The target is bacterial 3-hydroxyacyl-[acyl-carrier-protein] dehydratase, FabZ.

Target sequence: MTSDISTLDIKEIVRLLPHRYPFLLVDRILAGEKSKSMIGLKNVSMNEPYFQGHFPSDPIMPGVLILEGMAQVGGILAYYSLPEMIGKKLIYFAGIDKVRFRRPVVPGDQLIFEMTVIKHKGKIWKMAGKATVDSEVVAEAEFMAAFV

Starting minibinder sequence: SAAWARMLRGMLKRLALIWRSKDVERDPAVLKRQFLLVASMMREQLRKLGAPTEEVDEFMEEVRRGQ

Here is the predicted structure of the unmutated complex.
Amino acid sequence: MTSDISTLDIKEIVRLLPHRYPFLLVDRILAGEKSKSMIGLKNVSMNEPYFQGHFPSDPIMPGVLILEGMAQVGGILAYYSLPEMIGKKLIYFAGIDKVRFRRPVVPGDQLIFEMTVIKHKGKIWKMAGKATVDSEVVAEAEFMAAFV
Amino acid sequence: SAAWARMLRGMLKRLALIWRSKDVERDPAVLKRQFLLVASMMREQLRKLGAPTEEVDEFMEEVRRGQ
Repeated sequence: MTSDISTLDIKEIVRLLPHRYPFLLVDRILAGEKSKSMIGLKNVSMNEPYFQGHFPSDPIMPGVLILEGMAQVGGILAYYSLPEMIGKKLIYFAGIDKVRFRRPVVPGDQLIFEMTVIKHKGKIWKMAGKATVDSEVVAEAEFMAAFV
Repeated sequence: SAAWARMLRGMLKRLALIWRSKDVERDPAVLKRQFLLVASMMREQLRKLGAPTEEVDEFMEEVRRGQ
């Protein structure tokens, strides 16, 4: 993948995204290309708040939060592609479909979120999302988003 | 902050879309617990921000009654 960005750390991510604890689900951006793709990373640890209730003696990351992590990488991609929107408009993910959960994600896993633009017209984005652990797909979806 | 509160409400709407979708292929009991857990975490964040929780409360009730 050709990248026009090297990495973004958490300090840079929080400047782009309004998401905060406990729903900031991207630790690092690894690579990206304006209007095309972005790759993010989340380390999954036992000390995350949702493991208190999901599930006692069998910790599994909620699948809907994996989808949220993908959406956050997509939001960063959108802001990176249209930096004039930073601080002026929010990226809002109003649609999701083709959701597949393929394998459970557990403490100790490192999630890689891969977001790819399918179509971008005006303020509207359609993106394909894929999450992997150890190069195996754990979740997939398609997302519809807009700056609002 | 106002931006974070707005984003939480957007996340709730996305949860509701997934909950109402007929394409979810998971054990209904596991799905219910997952959605109630995540919604309750959102509710707590809205409360800390001083934002209304009525939409979250309504969604959680829908999930509790749902199939």

All structures and binding outcomes here are computed predictions, and none has been measured in an assay.

The first design makes Arg14→Ile in helix 1 of the binder, where the arginine forms a salt bridge with target Glu68, rests against Phe93 and hydrogen-bonds to its backbone. Once the mutation is introduced, the predicted interaction persists essentially unaltered. Ile14 keeps only the packing against Phe93, while binder Gln45 reaches target Phe23. The arginine's polar bonds may return little more than it costs to strip water from them. The starting design remains the incumbent, the best so far and the base for the next mutation.

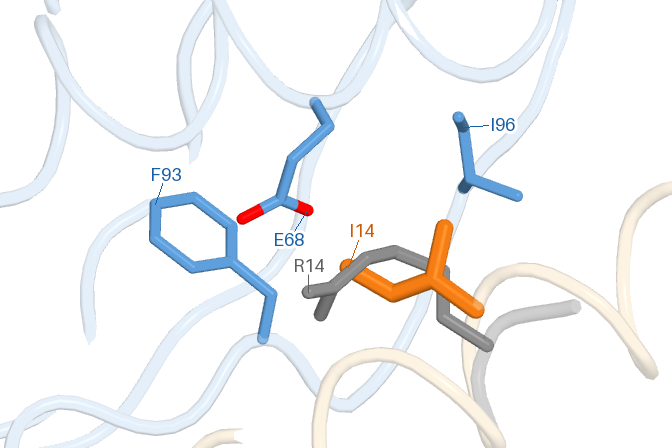
Arg14→Ile, with the old side chain in gray, the new one in orange, and target Glu68, Phe93 and Ile96 in blue. Dashes in these pictures mark polar contacts in a single prediction; the discussion ignores those that don't recur across predictions.

Trp4→Arg replaces a helix 1 ring that lies against target His19, Arg20 and Phe23. As modelled, this is a gain for binding, and the design becomes the incumbent. Arg4 touches only Arg20, a like charge, so its own contacts do not explain the gain. Farther along, binder Leu17 meets target Gly95 and Ile96, and binder Asp23 forms a salt bridge with target Arg100. Removing the bulky ring may let the binder settle differently.

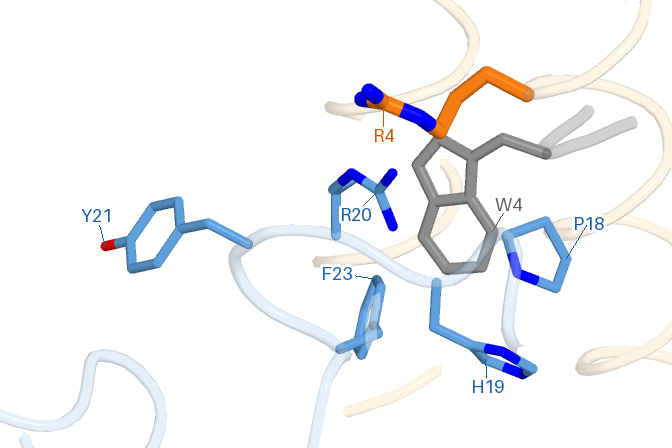
Trp4→Arg beside target His19, Arg20 and Phe23.

Gln34→Glu alters a helix 2 residue that contacts target His54 and Pro62 and hydrogen-bonds to the Gly63 backbone. Built from the incumbent, this variant is predicted to be the stronger binder, and Glu34 is carried forward. The glutamate has the same partners and nearly the same shape, which points to charge as the cause. A carboxylate probably accepts the backbone hydrogen bond better than a neutral amide does.

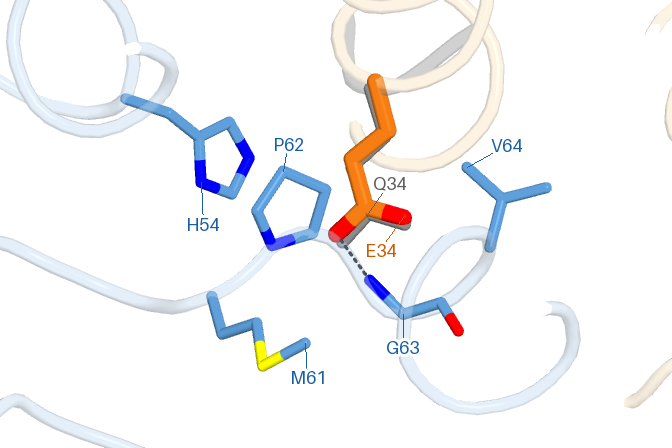
Gln34→Glu with target His54, Pro62 and Gly63.

Leu8→Glu changes a helix 1 leucine that sits against target Phe23. Compared with the incumbent, predicted binding is weaker, and Leu8 stays. Glu8 still reaches Phe23, but an aromatic ring likely offers a carboxylate little in exchange for the water it gives up.

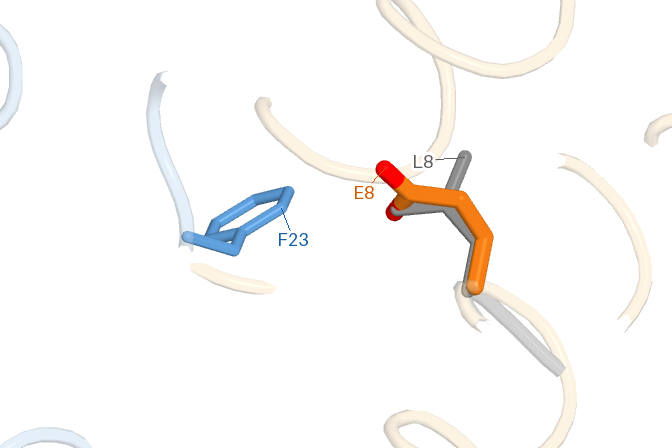
Leu8→Glu next to target Phe23.

Met42→Ile tests another neighbour of target Phe23, this time from helix 2. With isoleucine in place, the computed interaction is about as strong as before. Ile42 preserves the contact, suggesting that either hydrophobic shape can cover this side of the ring. The incumbent keeps Met42.

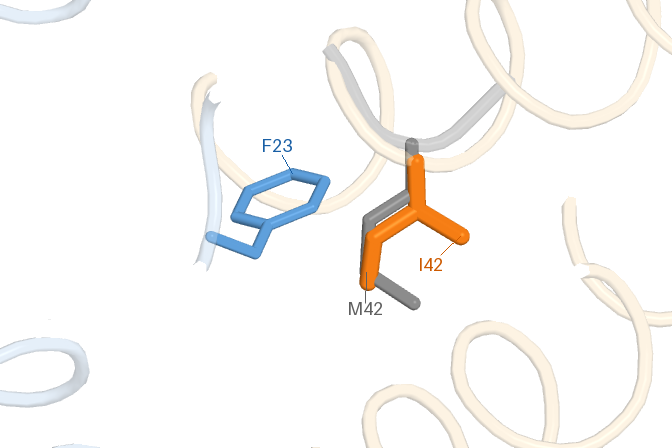
Met42→Ile next to target Phe23.

Glu34→Lys reverses the charge of the residue that touches target His54 and Pro62 and bonds to the Gly63 backbone. The prediction is a large loss for binding, so Glu34 is retained. Lys34 holds on to Pro62 alone. Elsewhere, binder Leu17 leaves target Phe93, and binder Asp23 loses its backbone pairing with target Lys98 and Val99. Lysine's ammonium group cannot accept a hydrogen bond, and the mismatch appears to unsettle distant parts of the interface.

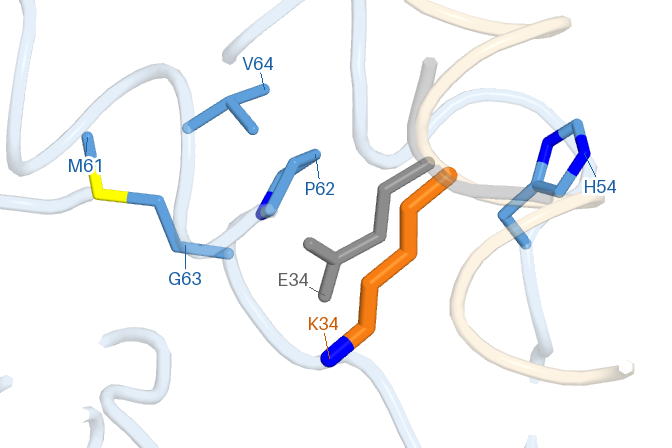
Glu34→Lys with target His54, Pro62 and Gly63.

Glu34→His puts a ring in place of the same carboxylate, by target His54, Pro62 and Gly63. Made from the incumbent, this design is expected to be the weaker binder and is set aside. His34 also touches only Pro62. A mostly neutral, rigid imidazole seems unable to reproduce the bond to Gly63, though it avoids lysine's full charge reversal.

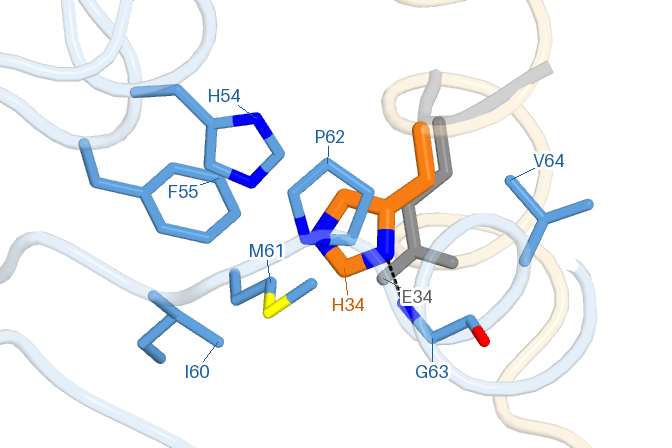
Glu34→His among target His54, Phe55, Pro62 and Gly63.

Met11→Arg swaps a helix 1 side chain lodged against target Phe23 and Glu68. Predicted binding versus the incumbent: far weaker. Arg11 makes a salt bridge with Glu68 and touches target His19, but it gives up Phe23, and binder Val38 parts from target Pro62. The new ion pair probably cannot repay the lost hydrophobic packing and the burial of another positive charge near binder Arg14. Met11 stays.

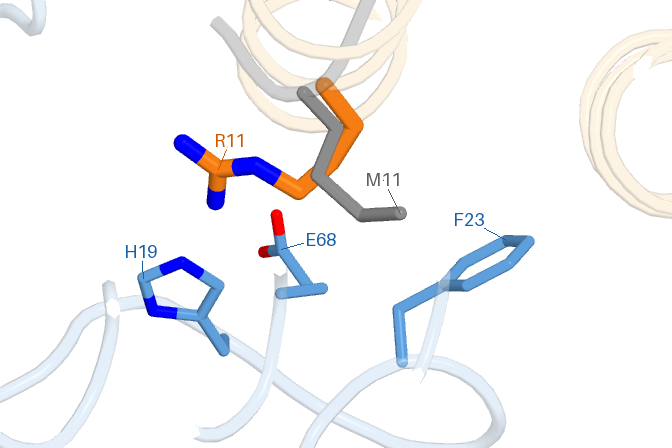
Met11→Arg with target His19, Phe23 and Glu68.

Glu34→Asp shortens the acid that meets target His54, Pro62 and the Gly63 backbone. After the swap, the modelled interaction holds roughly steady, and the incumbent is unchanged. Asp34 retains the Pro62 contact and the Gly63 bond, and it hydrogen-bonds to His54. Taken with glutamine, lysine and histidine, this suggests that a carboxylate matters more here than side-chain length.

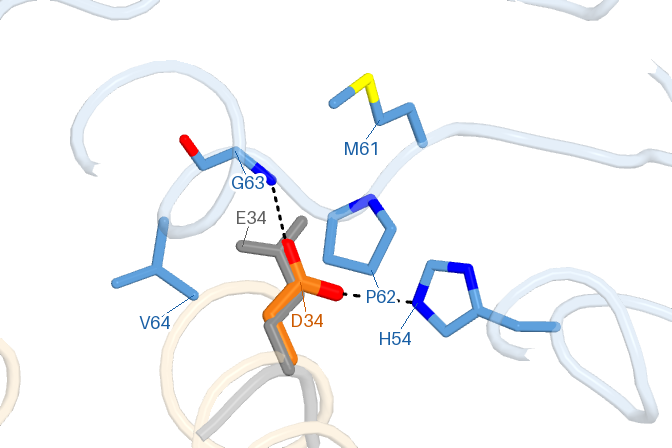
Glu34→Asp with target His54, Pro62 and Gly63.

The next design combines Lys13→His in helix 1 with Phe35→Met in helix 2. The lysine lies along target Tyr92, and the phenylalanine against target Val64. By prediction, the pair is a gain for binding, and both mutations enter the incumbent. His13 stays against Tyr92 and adds hydrogen bonds to it and to the target's Phe93 backbone, while Met35 still touches Val64. Binder Ser21 gains a bond to the backbone of target Ile96. Binder Glu34 trades target His54 for Val64, and binder Val38 loses target Pro62. The added hydrogen bonds are a plausible cause, but neither mutation is tested alone, so the credit cannot be divided.

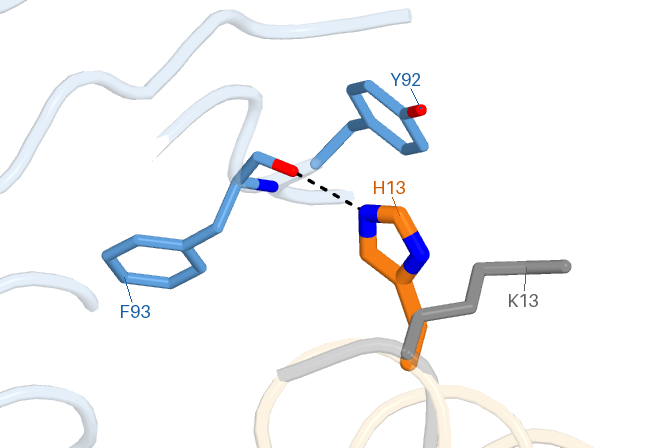
Lys13→His beside target Tyr92 and Phe93.

Arg4→Val trims a side chain that leans on target Arg20. Derived from the new incumbent, the variant is predicted to bind neither appreciably more nor less strongly, and Arg4 stays. Val4 has no consistent contact with the target. The earlier gain at this position therefore probably owes more to removing tryptophan than to adding arginine.

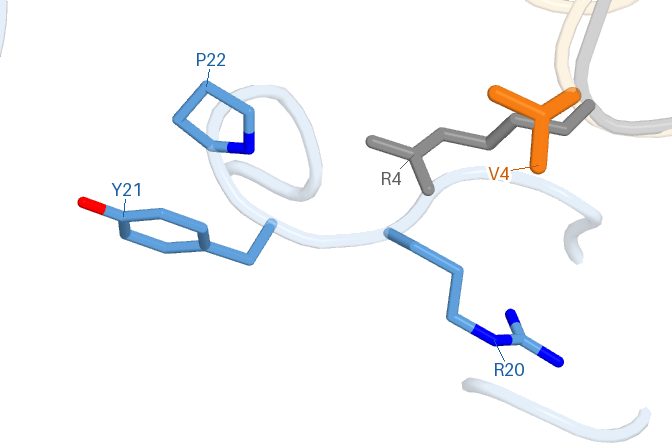
Arg4→Val with target Arg20, Tyr21 and Pro22.

Arg14→Lys comes together with Arg26→Tyr. Binder Arg14 now bonds to target His19, pairs with Glu68 and contacts Phe93 and Ile96, while Arg26, in the binder's loop, rests on target Phe101. Against the incumbent, computed binding is about equivalent, and neither mutation is kept. Lys14 preserves the salt bridge and packing and adds target Ala71, but lacks the His19 bond. Tyr26 remains on Phe101, and binder Glu34 and Met35 lose target Val64. Both positions look tolerant, although opposing effects could be cancelling.

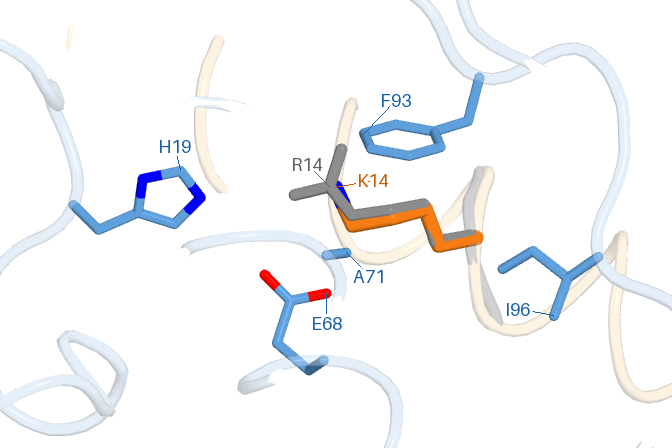
Arg14→Lys among target His19, Glu68, Ala71, Phe93 and Ile96.

Leu37→His changes a helix 2 residue that abuts target His54. Once histidine is introduced, the predicted interaction is much the same, so Leu37 remains. His37 keeps that contact and hydrogen-bonds to the backbone of target Tyr50, and binder Val38 regains target Pro62. The new bond may simply replace one with water.

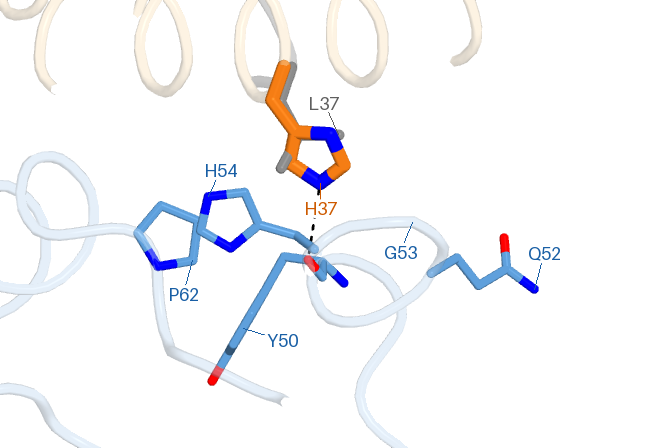
Leu37→His near target Tyr50, His54 and Pro62.

Glu25→Asp shortens a binder loop residue that pairs backbone to backbone with target Val99 and forms a salt bridge with Arg100. In the model, this is a non-event for binding, and Glu25 stays. Asp25 keeps the pairing and still touches Arg100, but exchanges the salt bridge for a bond to the target's Phe101 backbone. Hydrogen bonds from binder Ser21 to target Ile96 and from the binder's Asp23 backbone to Arg100 also drop out. The preserved backbone pairing may be what counts most.

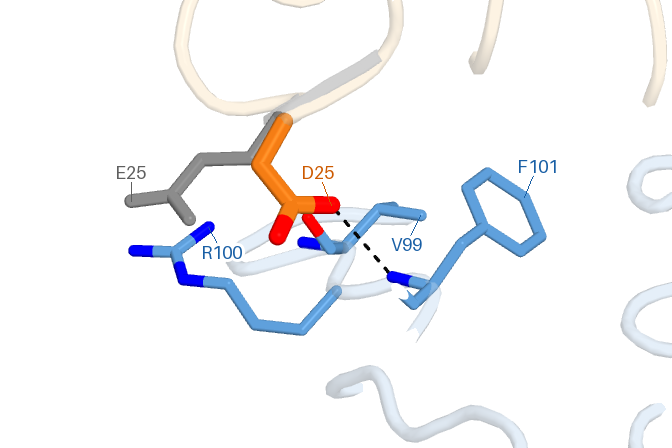
Glu25→Asp alongside target Val99, Arg100 and Phe101.

Arg26→Tyr and Met42→Ile are now combined, replacing the binder residues that touch target Phe101 and Phe23, respectively. Built on the incumbent, this design is expected to bind about equally well and is not adopted. Each new residue keeps its predecessor's partner, though binder Met35 slips off target Val64. This agrees with the apparent tolerance of both positions in earlier designs.

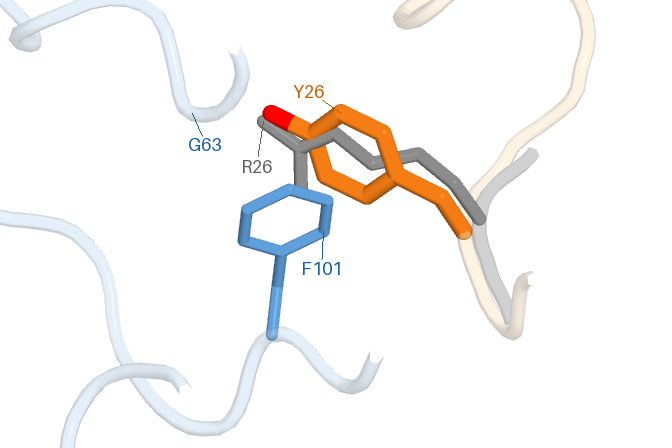
Arg26→Tyr with target Gly63 and Phe101.

Asp23→Asn neutralises a binder loop residue whose backbone bonds to target Lys98, Val99 and Arg100, and whose side chain forms a salt bridge with Arg100. Predicted binding versus the incumbent: roughly equivalent, so Asp23 stays. Asn23 keeps the backbone bonds and replaces the salt bridge with a hydrogen bond, while binder Ser21 loses its bond to target Ile96. Charge seems dispensable at this position as long as the loop stays paired.

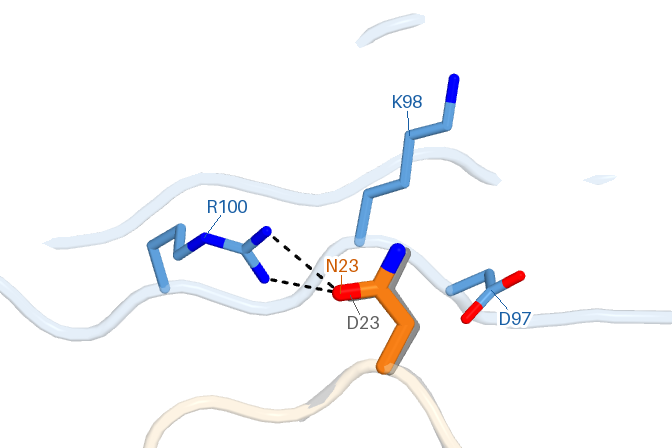
Asp23→Asn alongside target Asp97, Lys98 and Arg100.

The best design overall carries Trp4→Arg, Lys13→His, Gln34→Glu and Phe35→Met. It is predicted to bind far better than the starting design, and its interface is modelled with confidence.

Final sequence: SAARARMLRGMLHRLALIWRSKDVERDPAVLKREMLLVASMMREQLRKLGAPTEEVDEFMEEVRRGQ

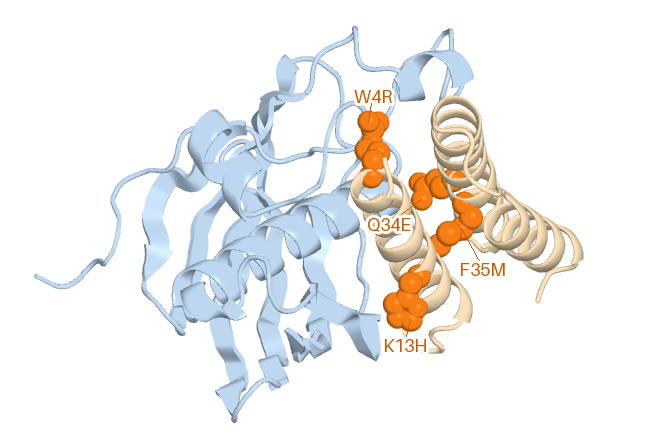
The whole final complex, with the target in pale blue, the binder in pale orange and the side chains that differ from the start as orange spheres.

Against FabZ, the predictions favor a carboxylate at binder position 34, either Glu or Asp, directed at the target's Gly63 backbone. They also favor hydrophobic cover for target Phe23, supplied by binder Leu8, Met11 and either Met or Ile at 42. Binder His13, bonded to target Tyr92 and the Phe93 backbone, is favored in combination with Met35 against target Val64. The binder loop pairs with the backbone of target Lys98 and Val99, and it accepts conservative changes at 23 and 25 that preserve this pairing. Binder positions 14, 26 and 37 tolerate the substitutions tried, and position 4 does about as well with Val as with Arg.

The predictions argue against tryptophan at 4, histidine or especially lysine at 34, and charged replacements such as Glu8 or Arg11 around target Phe23, even where the charge brings a new salt bridge.